# Substitutions in a minibinder against endoribonuclease YbeY

The target was endoribonuclease YbeY from Chloroflexota.

Target sequence: MNDIFISIDPEFNTSIKKKNLRNCIVSSINHGALDDYDESISLSITSNKKLEELNYNFLGKKEPTDVLAFPFNNNWKEGKVTDINTANNENLKYLGDIFISFPKIIEQAKTHKTGIELELNIILAHGVLHLLGYDHKNKIMKQKMIIKTVDIIKHLKLDHIKAKLSLEGRNG

Starting binder sequence: QELEEYKRMYEKLKKISDKLLKEEGMTLEEFLKNGKNKKDPKLKKIAIPLIVLYIIYEDYEKELKQ

This is the structural model for those sequences.
Amino acid sequence: MNDIFISIDPEFNTSIKKKNLRNCIVSSINHGALDDYDESISLSITSNKKLEELNYNFLGKKEPTDVLAFPFNNNWKEGKVTDINTANNENLKYLGDIFISFPKIIEQAKTHKTGIELELNIILAHGVLHLLGYDHKNKIMKQKMIIKTVDIIKHLKLDHIKAKLSLEGRNG
Amino acid sequence: QELEEYKRMYEKLKKISDKLLKEEGMTLEEFLKNGKNKKDPKLKKIAIPLIVLYIIYEDYEKELKQ
């Protein structure tokens, strides 16, 4: 069983259900993890100010950002664990922590024409895939993340066609 | 149900934080005084779990009051 902690700042909790966020995290782990481990993860839905503080304090960047993912260790590479001994250590079965700015999600949902629900699930799935060692440094890696994200969105019974078209149009 | 998951997560992160502090030869008090090196990878690995512990603690108290 995956232990999943979810915190939503009170100012953002009117239309966000923790159950839906939990479902996205579980689906993202199931589609992204090629090794079958129970992994713990934390998610905080918070403000632009909080992400700006984290981004500056720990990454040295002042740029606005929608999501920050902090892997607990470097043992995951594209869904596979690279050190078997570490993977069997119960004290280290922790993927990491995800922080999402909800105001930035609102802004991006308008820009990408995805709506808030779809945009939030896309960005959260990307955060989990990043903890599992996926990246988008080149076109091959980006396409892998798009494929995984679309599969996750489809499993969640959200508009995966719109997700695919939107993600293929983004230059990131 | 959700409170049991918070408790398990809190205990796991506390064990992780205690282990990391021990590996660095630091007490929690010493770590908090060393905030100037936030970009140090070792400090980041300790600091993020502590931030999440604080968030869990605050949320846990809210759940108990409901």

Nothing here was measured: every structure and every effect on binding came from computational prediction.

## I16V

With I16V, the binder was predicted to grip the target far less well than the starting design. I16, in the binder's first helix, had packed against the target's F72 and Y94, whereas the valine variant could not be placed confidently on the target. Valine keeps isoleucine's branching but is one carbon shorter, so it may have been unable to fill the space beside both rings. The starting design remained the running best.

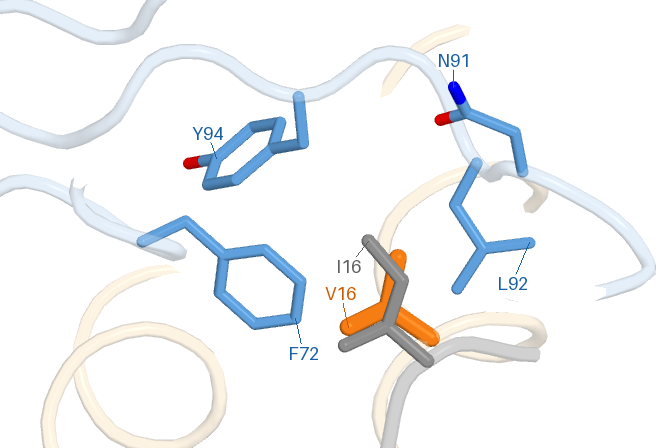
Binder substitution I16V, with the old side chain in gray, the new one in orange and the target's F72, N91, L92 and Y94 in blue. Here and below, any dashes link polar atoms that lie close in one sampled model; the description keeps to bonds found in a majority of the models.

## K15T

The prediction for K15T was that recognition of the target would continue essentially unaltered. The lysine, also in the first helix, had only grazed the target's N91, and threonine made no lasting contact. There was apparently little to lose here, and with nothing gained, K15 stayed.

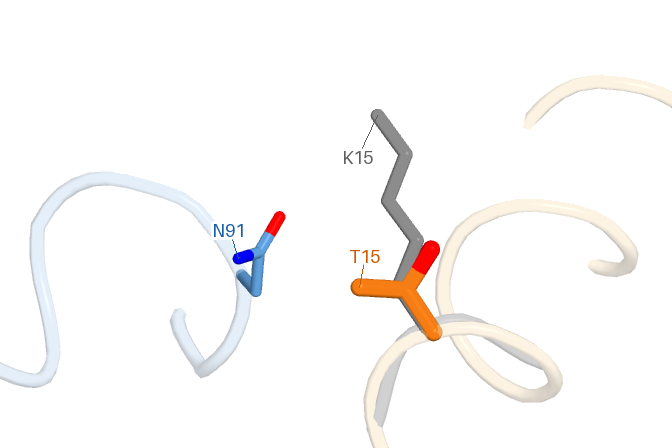
Binder substitution K15T beside the target's N91.

## I51V

Relative to the running best, I51V was likely very detrimental to binding. I51, in the binder's third helix, had rested against the target's F58, and shortening it left no reliable model of the complex. Nonpolar packing depends on close approach, so even one missing carbon could have loosened the fit against this ring.

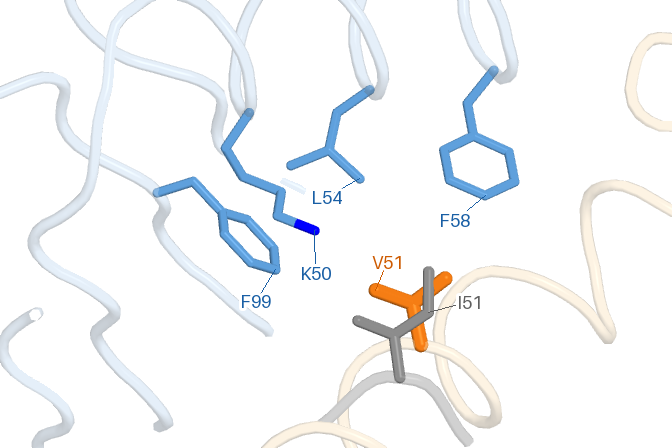
Binder substitution I51V with the target's K50, L54, F58 and F99.

## L13M

Against the running best, L13M likely lost on binding. Methionine packed against the target's Y94, as leucine had. Further along the first helix, however, the binder's E5 stopped packing against the target's D3 and I4, and the binder's Y6 lost a hydrogen bond to the backbone of the target's I6. The longer, more flexible methionine may have seated the helix differently, so L13 was retained.

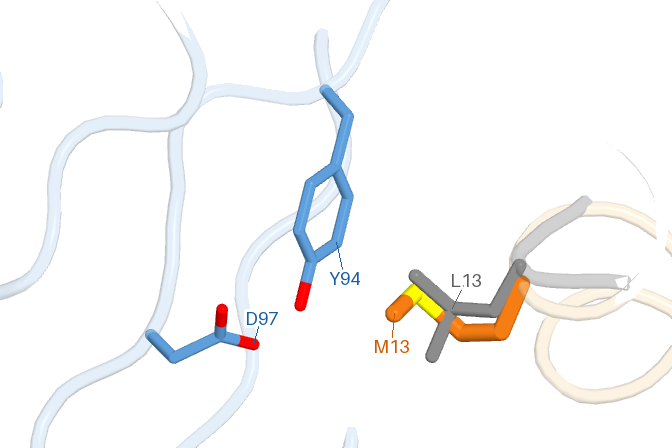
Binder substitution L13M near the target's Y94 and D97.

## P49S

Carrying P49S, the design was probably a stronger binder, and it became the running best. Neither proline nor serine at this third-helix position touched the target consistently. Proline cannot donate a backbone hydrogen bond and tends to distort helices, so serine may have steadied the helix carrying the binder's I48, I51 and V52.

The binder's E5 also lost its contact with the target's D3, an unfavorable pairing of negative charges, along with a hydrogen bond to the backbone of the target's I4. These mixed changes did not clearly account for the gain.

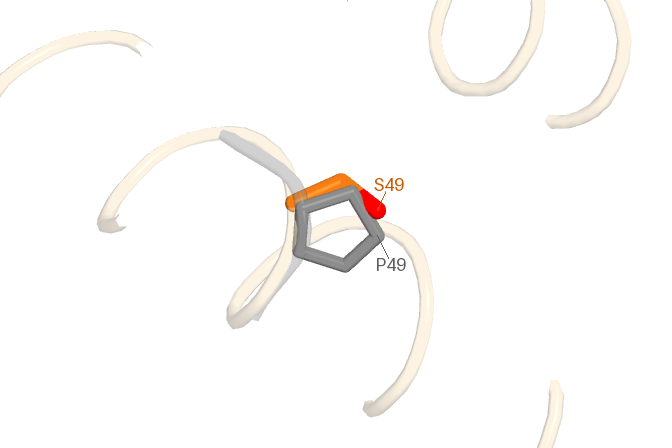
Binder substitution P49S, with no target residue near enough to be drawn.

## I16L

With I16L added to the serine-bearing design, the modelled grip on the target was far worse. Isoleucine's packing against the target's F72 and Y94 gave way to an uncertain placement of the whole binder. Leucine has the same size as isoleucine but branches one carbon further out. Taken with valine, this suggested that the site required both isoleucine's length and its shape.

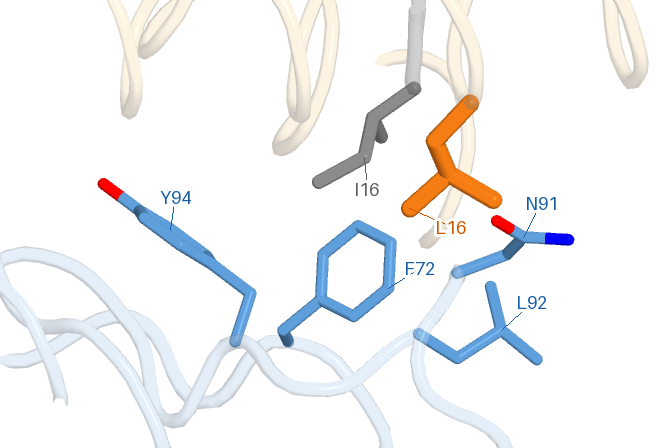
Binder substitution I16L, overlaid on the earlier design's pose, with the target's F72, N91, L92 and Y94.

## A47G

Recognition of the target was expected to deteriorate sharply with A47G. The methyl group of A47, in the third helix, had lain against the target's F58, and without it no convincing complex emerged. Glycine both removes that contact and makes a helix more flexible, and either effect could have been responsible.

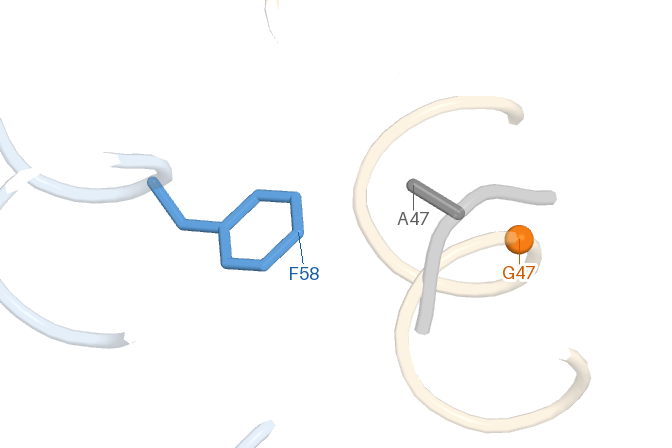
Binder substitution A47G, overlaid on the earlier design's pose, beside the target's F58.

## L20F

L20F was likely to harm binding severely relative to the running best. Like leucine, phenylalanine at this first-helix position packed against the target's F72. Elsewhere, the binder's K12 lost a hydrogen bond to the backbone of the target's K93. The binder's E5 gained packing and a backbone hydrogen bond with the target's I4, but again approached the like-charged D3. The bulkier ring may have nudged the helix into a poorer position even while preserving the local contact.

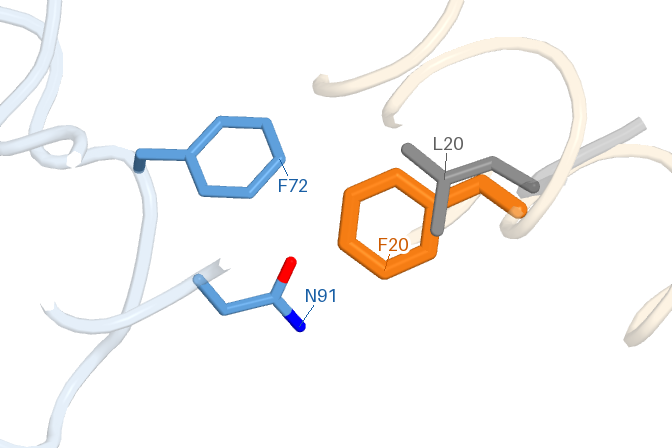
Binder substitution L20F with the target's F72 and N91.

## M9V

Against the running best, M9V likely lost on binding by a wide margin. From the first helix, M9 had reached across the target's F5, S40 and S42, all in strands, to the loop residue Y94. The valine variant had no dependable binding position. A long, flexible side chain can follow such an uneven surface, whereas valine probably fell short and is also less suited to a helix.

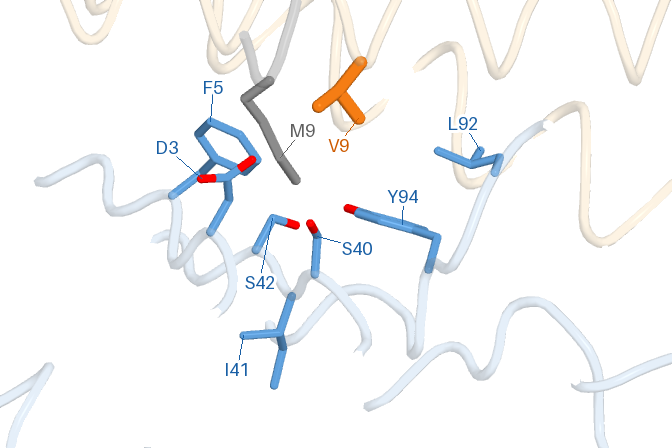
Binder substitution M9V among the target's F5, S40, S42 and Y94.

## E5R

Carrying E5R, the design was probably a much weaker binder than the running best. The glutamate had formed a salt bridge with the target's R22. Arginine instead packed against the target's D3 and formed a salt bridge with it, and the binder shifted.

The binder's E2 switched its salt bridge from the target's K18 to R22, and the binder's M9 and K12 picked up packing against the target's L92. Meanwhile, the binder's Y6 lost its hydrogen bond to the target's K18, and the binder's R8 stopped packing against D3. The new charge pair apparently did not compensate for disturbing the existing arrangement.

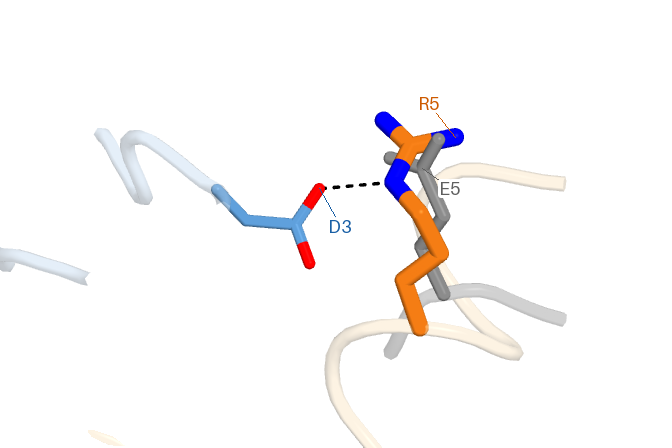
Binder substitution E5R beside the target's D3, with the old binder overlaid on the new pose.

## I48E

With I48E, the binder's predicted grip weakened greatly. I48, in the third helix, had packed against the target's F58, F70 and D97, while the glutamate variant yielded no trustworthy complex. A carboxylate here would have to shed water beside two aromatic rings and face another negative charge, a plausible reason for the loss.

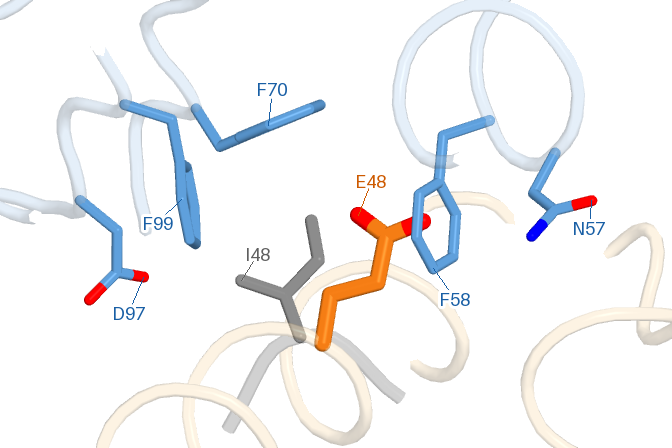
Binder substitution I48E, overlaid on the earlier design's pose, with the target's F58, F70 and D97.

## K38Y

Recognition of the target was predicted to improve with K38Y. The lysine, in a binder loop, had only brushed the target's N57 and F58, but tyrosine packed against F58. Its broad ring probably covered more of a side chain already contacted by the binder's third helix. The binder's K12 lost its hydrogen bond to the backbone of the target's K93, so that bond appeared dispensable. The design with P49S and K38Y became the running best.

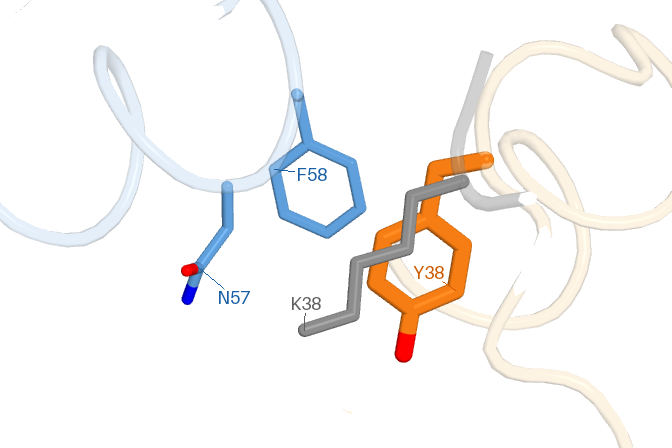
Binder substitution K38Y beside the target's N57 and F58.

## I16L with Y38 present

Relative to this running best, I16L was likely highly detrimental to binding. Isoleucine had by then been packing against the target's L92 as well as F72 and Y94, and leucine again left the binder's position unresolved. The added loop contact did not appear to relax the shape requirement at position 16.

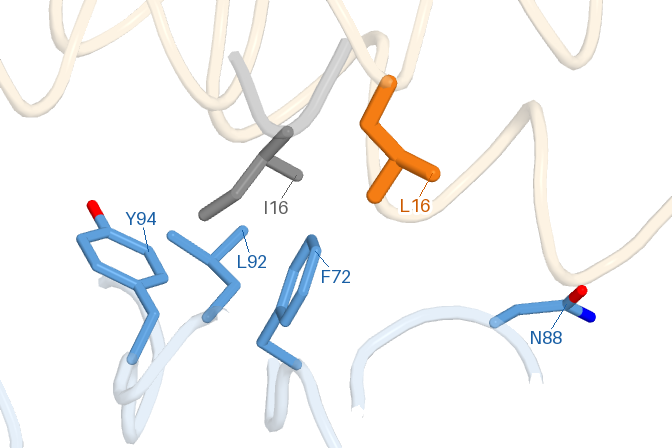
Binder substitution I16L with the target's F72, N88, L92 and Y94.

## Y38L

Against the running best, Y38L likely lost heavily on binding. Tyrosine had packed against the target's F58, whereas leucine gave no credible bound arrangement. Since both lysine and leucine fared worse than tyrosine, a flat aromatic ring seemed more useful here than nonpolar character alone. The contacts did not explain why leucine was so disruptive when lysine had been tolerated.

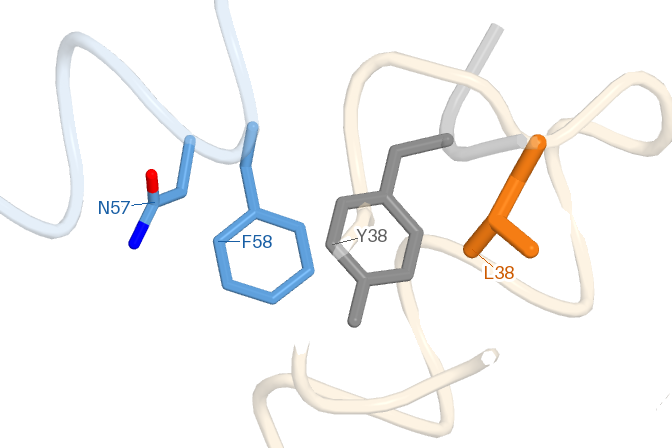
Binder substitution Y38L beside the target's N57 and F58.

## K45Y

Carrying K45Y, the design was probably a far weaker binder than the running best. K45, in the third helix, had both packed against the target's F72 and hydrogen-bonded to its backbone. With tyrosine, the complex could not be modelled with confidence. Lysine offers a slender nonpolar stem and a hydrogen-bonding tip, a combination that a rigid ring probably could not reproduce in this space.

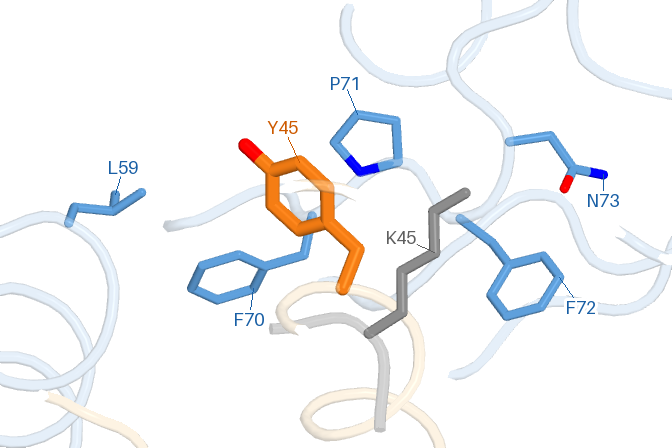
Binder substitution K45Y with the target's F70, P71, F72 and N73.

## E5H

With E5H, the binder was expected to hold the target far more poorly. Glutamate's salt bridge with the target's R22 had no counterpart in the histidine variant, whose placement was uncertain. Neither the mostly neutral histidine nor the positive arginine could replace glutamate, suggesting that negative charge mattered at this position.

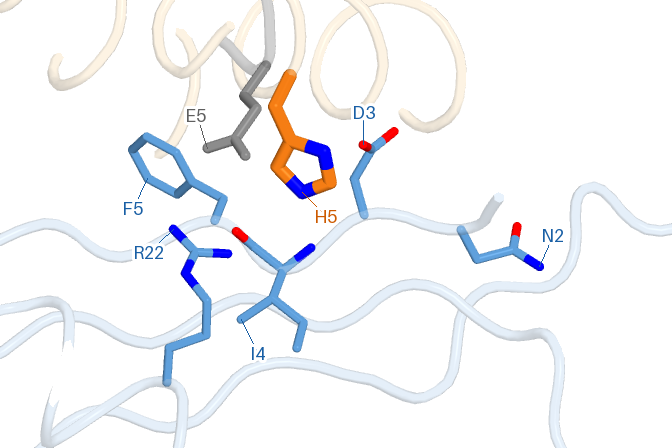
Binder substitution E5H, overlaid on the earlier design's pose, with the target's D3, I4 and R22.

## The final design

The best design overall carried P49S and K38Y. Its interface was modelled confidently, and it was predicted to bind far better than the starting design.

Final binder sequence: QELEEYKRMYEKLKKISDKLLKEEGMTLEEFLKNGKNYKDPKLKKIAISLIVLYIIYEDYEKELKQ

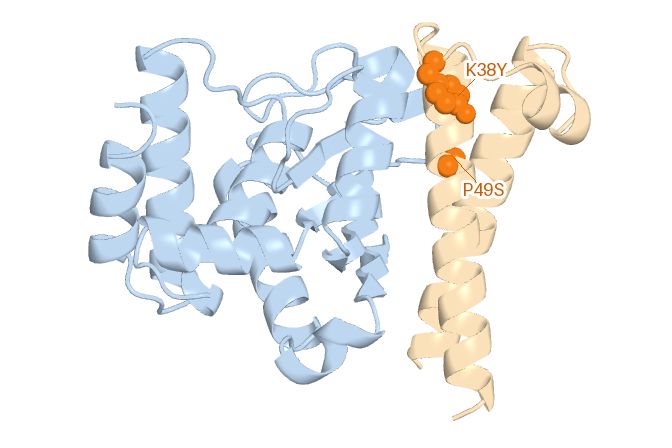
The final complex, with the target in pale blue, the binder in pale orange and the side chains changed by K38Y and P49S as orange spheres.

## What this target wants from a binder

The predictions favored close packing around the target's exposed aromatic residues. The target's F58 was best served by tyrosine at binder position 38, alanine at 47 and isoleucines at 48 and 51. The target's F72 and Y94 favored isoleucine specifically at binder position 16, flanked by leucines at 13 and 20. A long methionine at binder position 9 spanned the target's F5 and Y94. The binder's Y6, I55 and I56 also covered F5, although they were never varied.

Among polar contacts, the predictions favored glutamate at binder position 5, opposite the target's R22, and lysine at 45, reaching the backbone of the target's F72. Binder position 15 accepted either residue examined, and the third helix did better with serine than proline at 49.

The changes to avoid, by these predictions, were shortening or reshaping the nonpolar contacts, placing negative charge at binder position 48, removing it from 5, and introducing aromatic bulk at 20 or 45. A new ring helped only at position 38, where the original side chain had made little contact beside the target's F58.